# A nanobody against a STAS domain: substitutions at the interface

## The target and its site

The target is a STAS domain-containing protein from Acidobacteriaceae, and the sequence here may be one domain of it. STAS domains are best known from bacterial anti-sigma factor antagonists and sulfate transporters.

Target sequence: MLRITVDENPETVVIKLEGRVAGPWAVELGRLWEEKAPVVAKKKLAIDLRETTFADAGGMRVLKTIYSQTGAALLTGTPWTEYLAEEVARKNEQQTELEG

The binder is a nanobody, a single antibody domain that reaches its target mainly through three loops, CDR1, CDR2 and CDR3.

Starting binder sequence: QVQLQESGGGLVQSGGSLRLSCAASRNIYQFNSMGWYRQAPGNQRELVASIRGNGAATYVDSVKGRFTISRDIAENTVYLQMNSLNPEDTAVYYCKGDLWTLDGDEDYWGKGTQVTVSS

Every structure here is a model, and whether a substitution helps, hurts or changes nothing was also judged by computation, not by experiment. Whether any of these designs really binds is unknown.

The site on the target mixes characters. Strand residues V14, L45, A46, A73 and L75 offer a greasy surface, with K44 adding a positive charge. The stretch from Y67 to G71 is mostly polar, and a helix contributes E82, A85, E86 and A89. In the starting model, the binder's W100 (CDR3) covers the greasy strands, D105 (CDR3) forms a salt bridge with K44, Y29 (CDR1) lies against L74, A85 and E86, and CDR2 sits by Y67 to G71.

## CDR2 by Y67 to G71, and CDR3 near K44

Trial 1 makes the substitution G55→F in CDR2. The new design is predicted to bind more tightly than the start and becomes the best design so far. G55 has no steady contact with the target, while F55 rests against target S68. Nearby, N54 shifts to touch Y67 and K91, giving up its hydrogen bond to the backbone of S68. The added contact surface at position 55 may outweigh the hydrogen bonds lost around it.

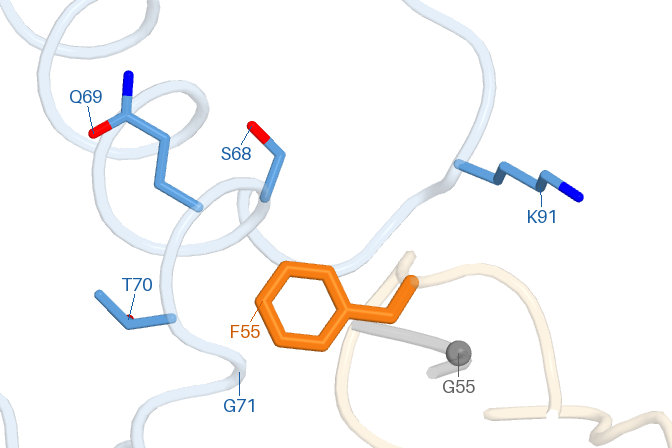
Trial 1, G55→F, with the old side chain gray, the new one orange and target residues S68, Q69, T70, G71 and K91 blue. Throughout, dashed lines are the polar contacts of just the one model drawn; some don't hold up in repeat predictions, and the text doesn't count them.

Trial 2 combines R52→L in CDR2 with D98→S in CDR3. The pair is predicted to bind far more weakly, so the best design stays as it was. R52 hydrogen-bonds to the backbone of target T70 and lies against G71; D98 has no steady contact. The variant's own interface is not modelled reliably. Leucine cannot form arginine's hydrogen bond, a likely part of the loss, but the pair does not show how much each substitution contributes.

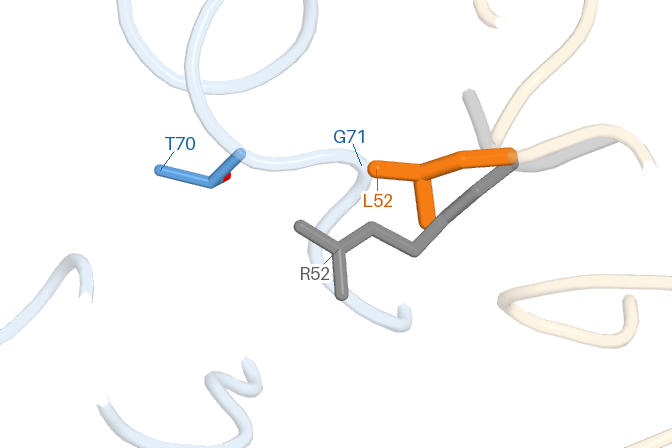
Trial 2, R52→L laid onto the earlier design's pose, with target residues T70 and G71.

Trial 3 substitutes G53→V in CDR2. A large loss in binding is predicted, and the variant is set aside. G53 only grazes target Y67 and G71, and no trustworthy position emerges for V53. Glycine has no side chain, so the likeliest problem is that valine's bulk does not fit where the loop runs close to the target.

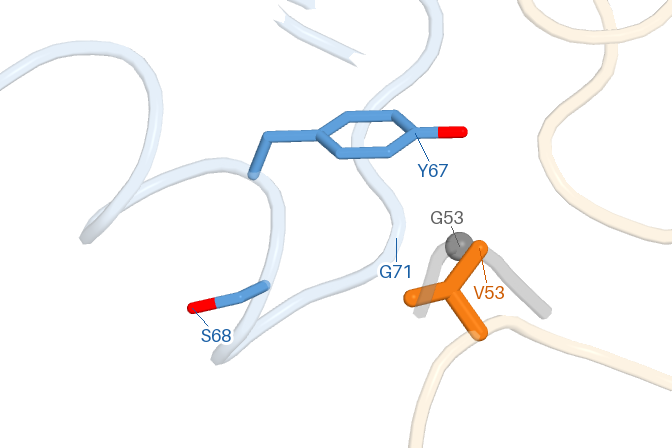
Trial 3, G53→V, with target residues Y67, S68 and G71.

Trial 4 tries G53→A, the smallest side chain that can be added there. It too is predicted to impair binding, plainly though less severely than valine, and is not kept. The model again leaves the new contacts unsettled. That even one methyl group costs something fits the idea of a tight space at position 53.

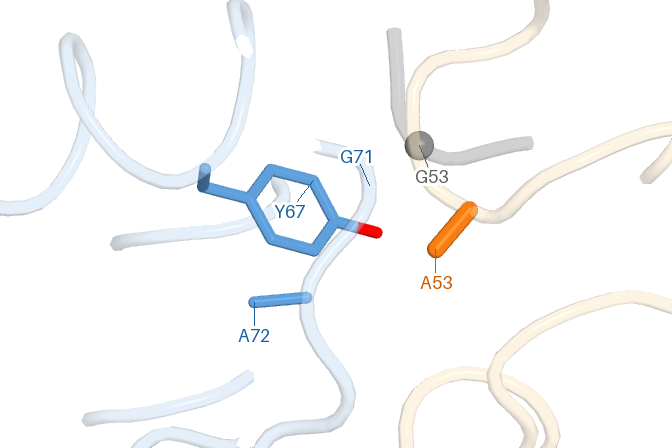
Trial 4, G53→A, with target residues Y67, G71 and A72.

Trial 5 moves to CDR3 with D98→N, alone. It is predicted to bind more weakly, and the best design is unchanged. D98 makes no steady contact in this model, so the contacts alone do not explain the loss. One possibility is that its negative charge helps from a distance, since the target's K44 is positive and asparagine is neutral.

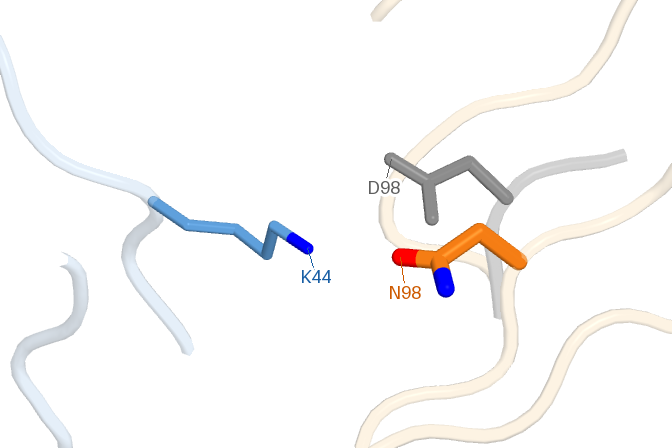
Trial 5, D98→N, with target residue K44.

## CDR1 by the helix, and CDR2 by Y67 to G71

Trial 6 joins Y29→G in CDR1 to N54→Q in CDR2. Together they are predicted to impair binding severely, and neither is carried forward. Y29 shares a backbone-to-backbone hydrogen bond with target L74, and its ring lies against L74, T76, A85 and E86; N54 touches Y67 and K91. No dependable arrangement is found for the variant. Glycine removes all of the tyrosine's side-chain contact, which probably hurts, but the share due to glutamine is unknown.

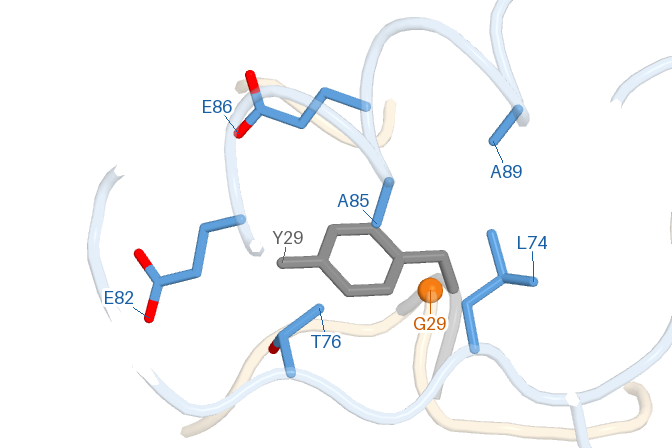
Trial 6, Y29→G laid onto the earlier design's pose, with target residues L74, T76, E82, A85, E86 and A89.

Trial 7 pairs G53→S with F55→D, both in CDR2. The result is a large predicted loss, and the best design stands. G53 grazes Y67 and G71, and F55 rests on S68; where their replacements would sit remains uncertain. Serine adds a side chain where glycine has none, and aspartate gives up the phenylalanine's ring, but this pair cannot separate the two effects.

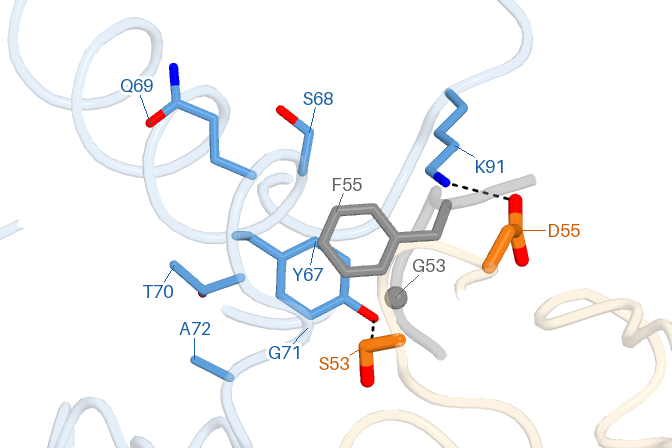
Trial 7, G53→S + F55→D, with target residues Y67, S68, Q69, T70, G71, A72 and K91.

Trial 8 tests G53→S on its own. It is predicted to bind far more weakly, and is dropped. So serine is costly even without the change at position 55. The modelled contacts are again unclear, but valine, alanine and serine all point the same way: a side chain here is probably too much, and serine's polarity does not rescue it.

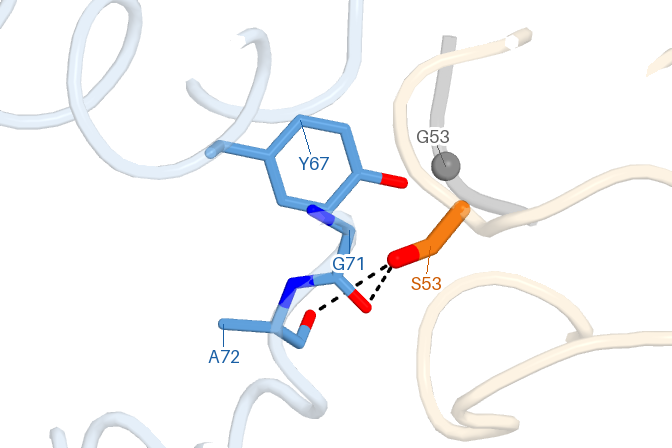
Trial 8, G53→S, with target residues Y67, G71 and A72.

Trial 9 returns to CDR2 with R52→N, a single substitution. Binding is predicted to weaken, and R52 stays. Asparagine is polar but shorter than arginine and uncharged, so it may not reach the backbone of target T70 or cover G71 as R52 does. The model does not settle where N52 lies.

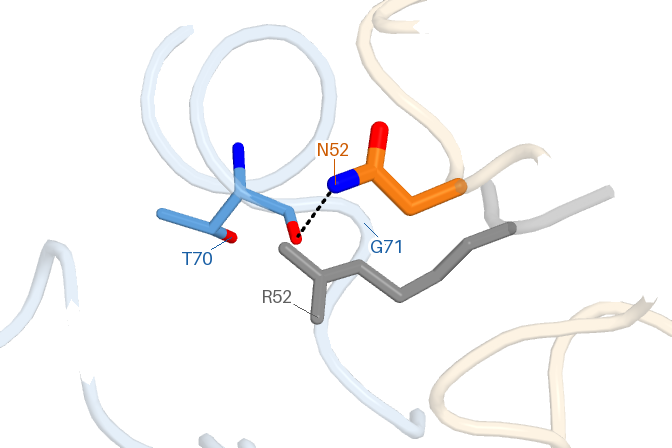
Trial 9, R52→N, with target residues T70 and G71.

Trial 10 puts a charge into CDR1 with Y29→D. This is predicted to impair binding badly, and the tyrosine is kept. Y29 lies against L74, T76, A85 and E86 of the target. Aspartate loses the ring and brings a negative charge towards E86, also negative, a plausible source of repulsion, though the variant's pose is not reliable.

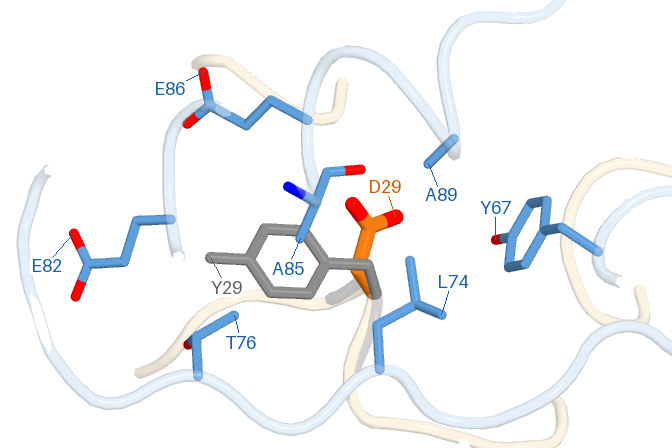
Trial 10, Y29→D laid onto the earlier design's pose, with target residues Y67, L74, T76, E82, A85, E86 and A89.

Trial 11 uses the longer acid, Y29→E. The predicted loss is again large, and the best design does not change. Glutamate's extra length does not help, which suggests that the shared feature, an acidic group in place of a ring beside A85 and E86, is the trouble. Here too the model gives no firm contacts.

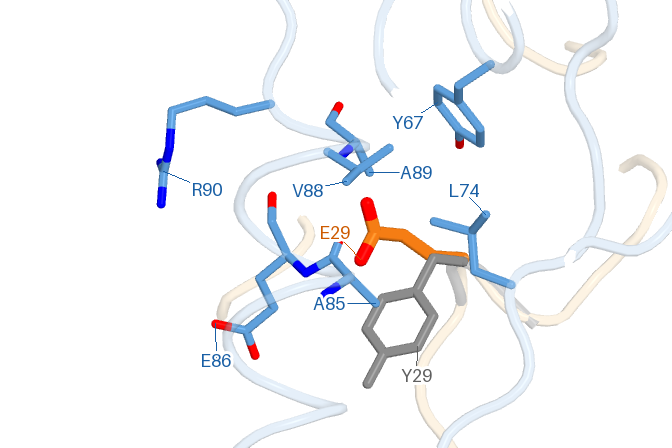
Trial 11, Y29→E laid onto the earlier design's pose, with target residues Y67, L74, A85, E86, V88, A89 and R90.

## CDR2, CDR1 and CDR3 across the site

Trial 12 revisits CDR2 with F55→T. It is predicted to improve binding and becomes the best design so far. F55 rests on S68; T55 sits against Q69 instead. Elsewhere, N32 in CDR1 gains a hydrogen bond to the backbone of target L45, while Q30 loses its bond to T76. Threonine, small and partly polar, may suit this polar stretch better than a large greasy ring.

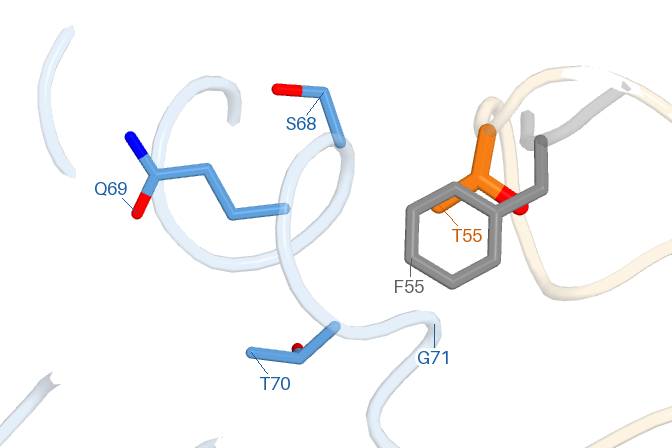
Trial 12, F55→T, with target residues S68, Q69, T70 and G71.

Trial 13 combines N32→F in CDR1 with N54→M in CDR2. The pair is predicted to bind more weakly, and neither substitution is retained. F32 gains contact with K44, L45, A46 and A73 but loses N32's hydrogen bond to L45, and W100 loses its contacts with K44 and A73. M54 still touches Y67 but cannot replace N54's hydrogen bond to the backbone of A89. Lost polar bonds may explain the result, though the two substitutions are not separated.

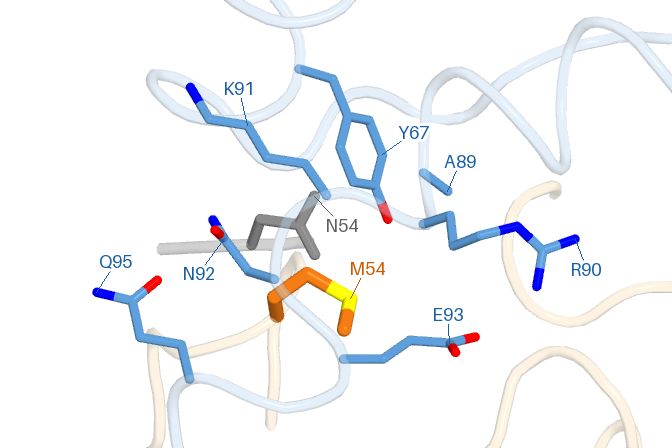
Trial 13, N54→M, with target residues Y67, A89, R90, K91, N92, E93 and Q95.

Trial 14 changes CDR3 with D105→T. A large gain in binding is predicted, and this is now the best design so far. D105 forms a salt bridge with target K44; T105 keeps contact with K44 but not the charge pairing. The backbone of L102 gains a hydrogen bond to T12, while R52 swaps its bond to T70 for contact with G71. These modest changes do not account for so large a gain.

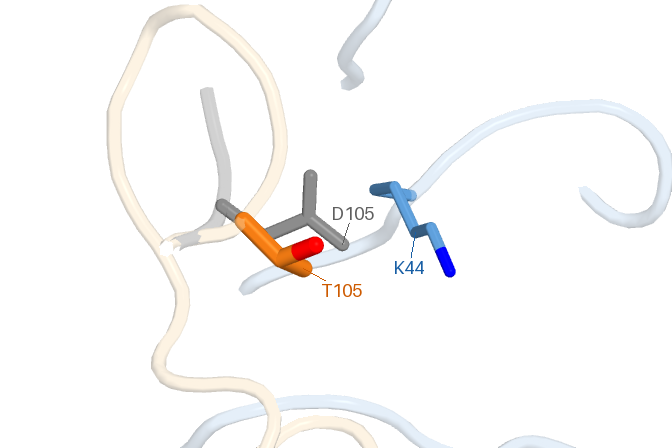
Trial 14, D105→T, with target residue K44.

## CDR1 beside L74, T76 and K44

Trial 15 makes two neighbouring substitutions in CDR1, Y29→L + Q30→N. Together they are predicted to bind more tightly, and both are carried forward in the new best design so far. L29 keeps the backbone bond to L74 and lies against A85 and A89. N30 hydrogen-bonds to the backbone of L74 and to T76, where Q30 made only passing contact. In CDR3, D98 now forms a salt bridge with K44 and T105 a hydrogen bond to it, while N32 loses its bonds to the backbones of L45 and G71. A greasy residue facing alanines and a polar one facing T76 make chemical sense, but the gain belongs to the pair.

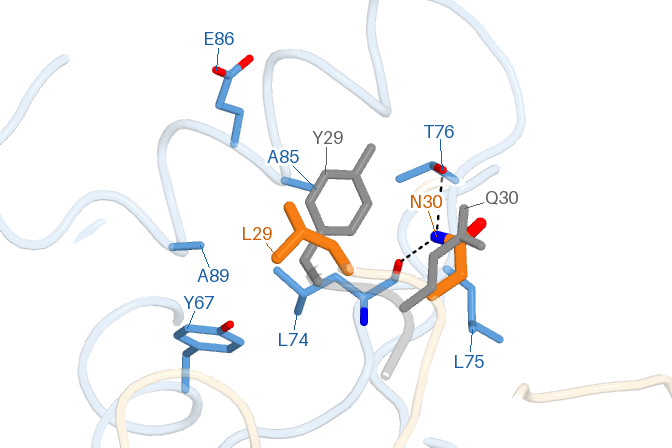
Trial 15, Y29→L + Q30→N, with target residues Y67, L74, L75, T76, A85, E86 and A89.

Trial 16 substitutes N30→R. It is predicted to impair binding, and N30 remains. The arginine loses both of the asparagine's hydrogen bonds and comes close to the target's R50. Two positive charges near each other probably repel, adding to the cost of the lost bonds.

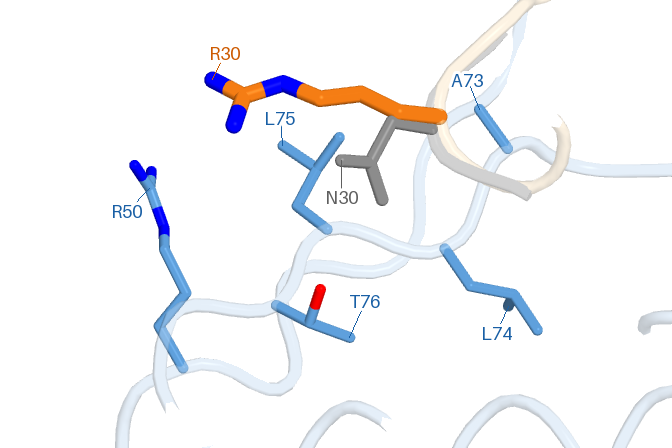
Trial 16, N30→R, with target residues R50, A73, L74, L75 and T76.

Trial 17 tests N32→L. Predicted binding is essentially unchanged, so the best design stays as it was. N32 touches K44; L32 touches K44 and A72. Against that small gain in contact, the D98 salt bridge with K44 disappears, and T105 and T55 each lose a contact. These shifts may roughly cancel.

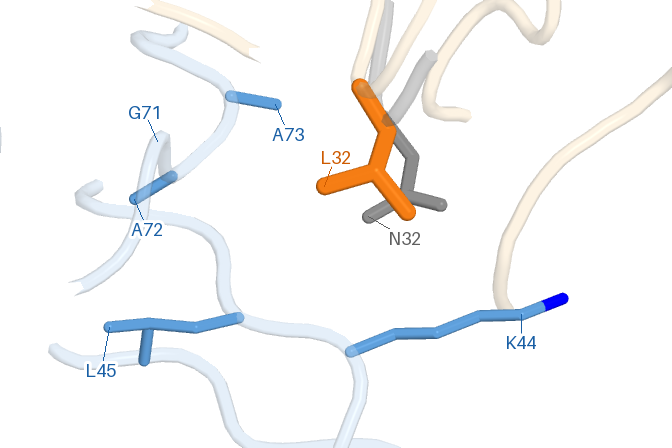
Trial 17, N32→L, with target residues K44, L45, G71, A72 and A73.

The overall best is therefore the design from trial 15, predicted to bind far more tightly than the start. It carries Y29→L, Q30→N, G55→T and D105→T.

Final binder sequence: QVQLQESGGGLVQSGGSLRLSCAASRNILNFNSMGWYRQAPGNQRELVASIRGNTAATYVDSVKGRFTISRDIAENTVYLQMNSLNPEDTAVYYCKGDLWTLDGTEDYWGKGTQVTVSS

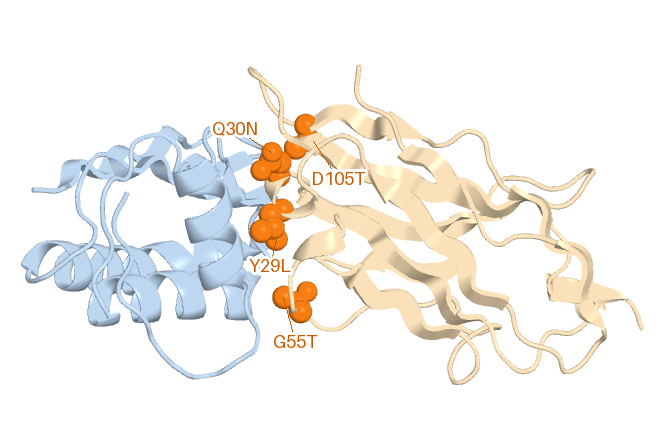
The whole final complex, target pale blue and binder pale orange, with the side chains that differ from the start as orange spheres.

## What this target wants from a binder

The predictions favor a greasy center with polar contacts around it. W100 covers the strand surface from T12 to L75 in the final model; it was never varied, so its importance is inferred from its contacts. At position 29, by A85, A89 and E86, they favor a greasy or aromatic side chain and disfavor acids. At position 30, a short polar residue suits L74 and T76, while arginine does not. The benefit of L29 and N30 was seen only with both together.

In CDR2, position 53 should stay glycine, since every side chain tried there is predicted to cost binding. Position 55 accepts more, with threonine favored over phenylalanine and phenylalanine over glycine. R52 is worth keeping, although its replacements were tried only in an earlier design. N54 also looks useful for its polar contacts, but it was changed only alongside other residues.

Near K44, the predictions favor keeping the acid at position 98 and placing threonine, not aspartate, at 105, so a salt bridge in a model is no guarantee that its residue is the best choice. Position 32 tolerates either asparagine or leucine. Above all, avoid bulk at position 53, acids beside E86 and added positive charge near R50.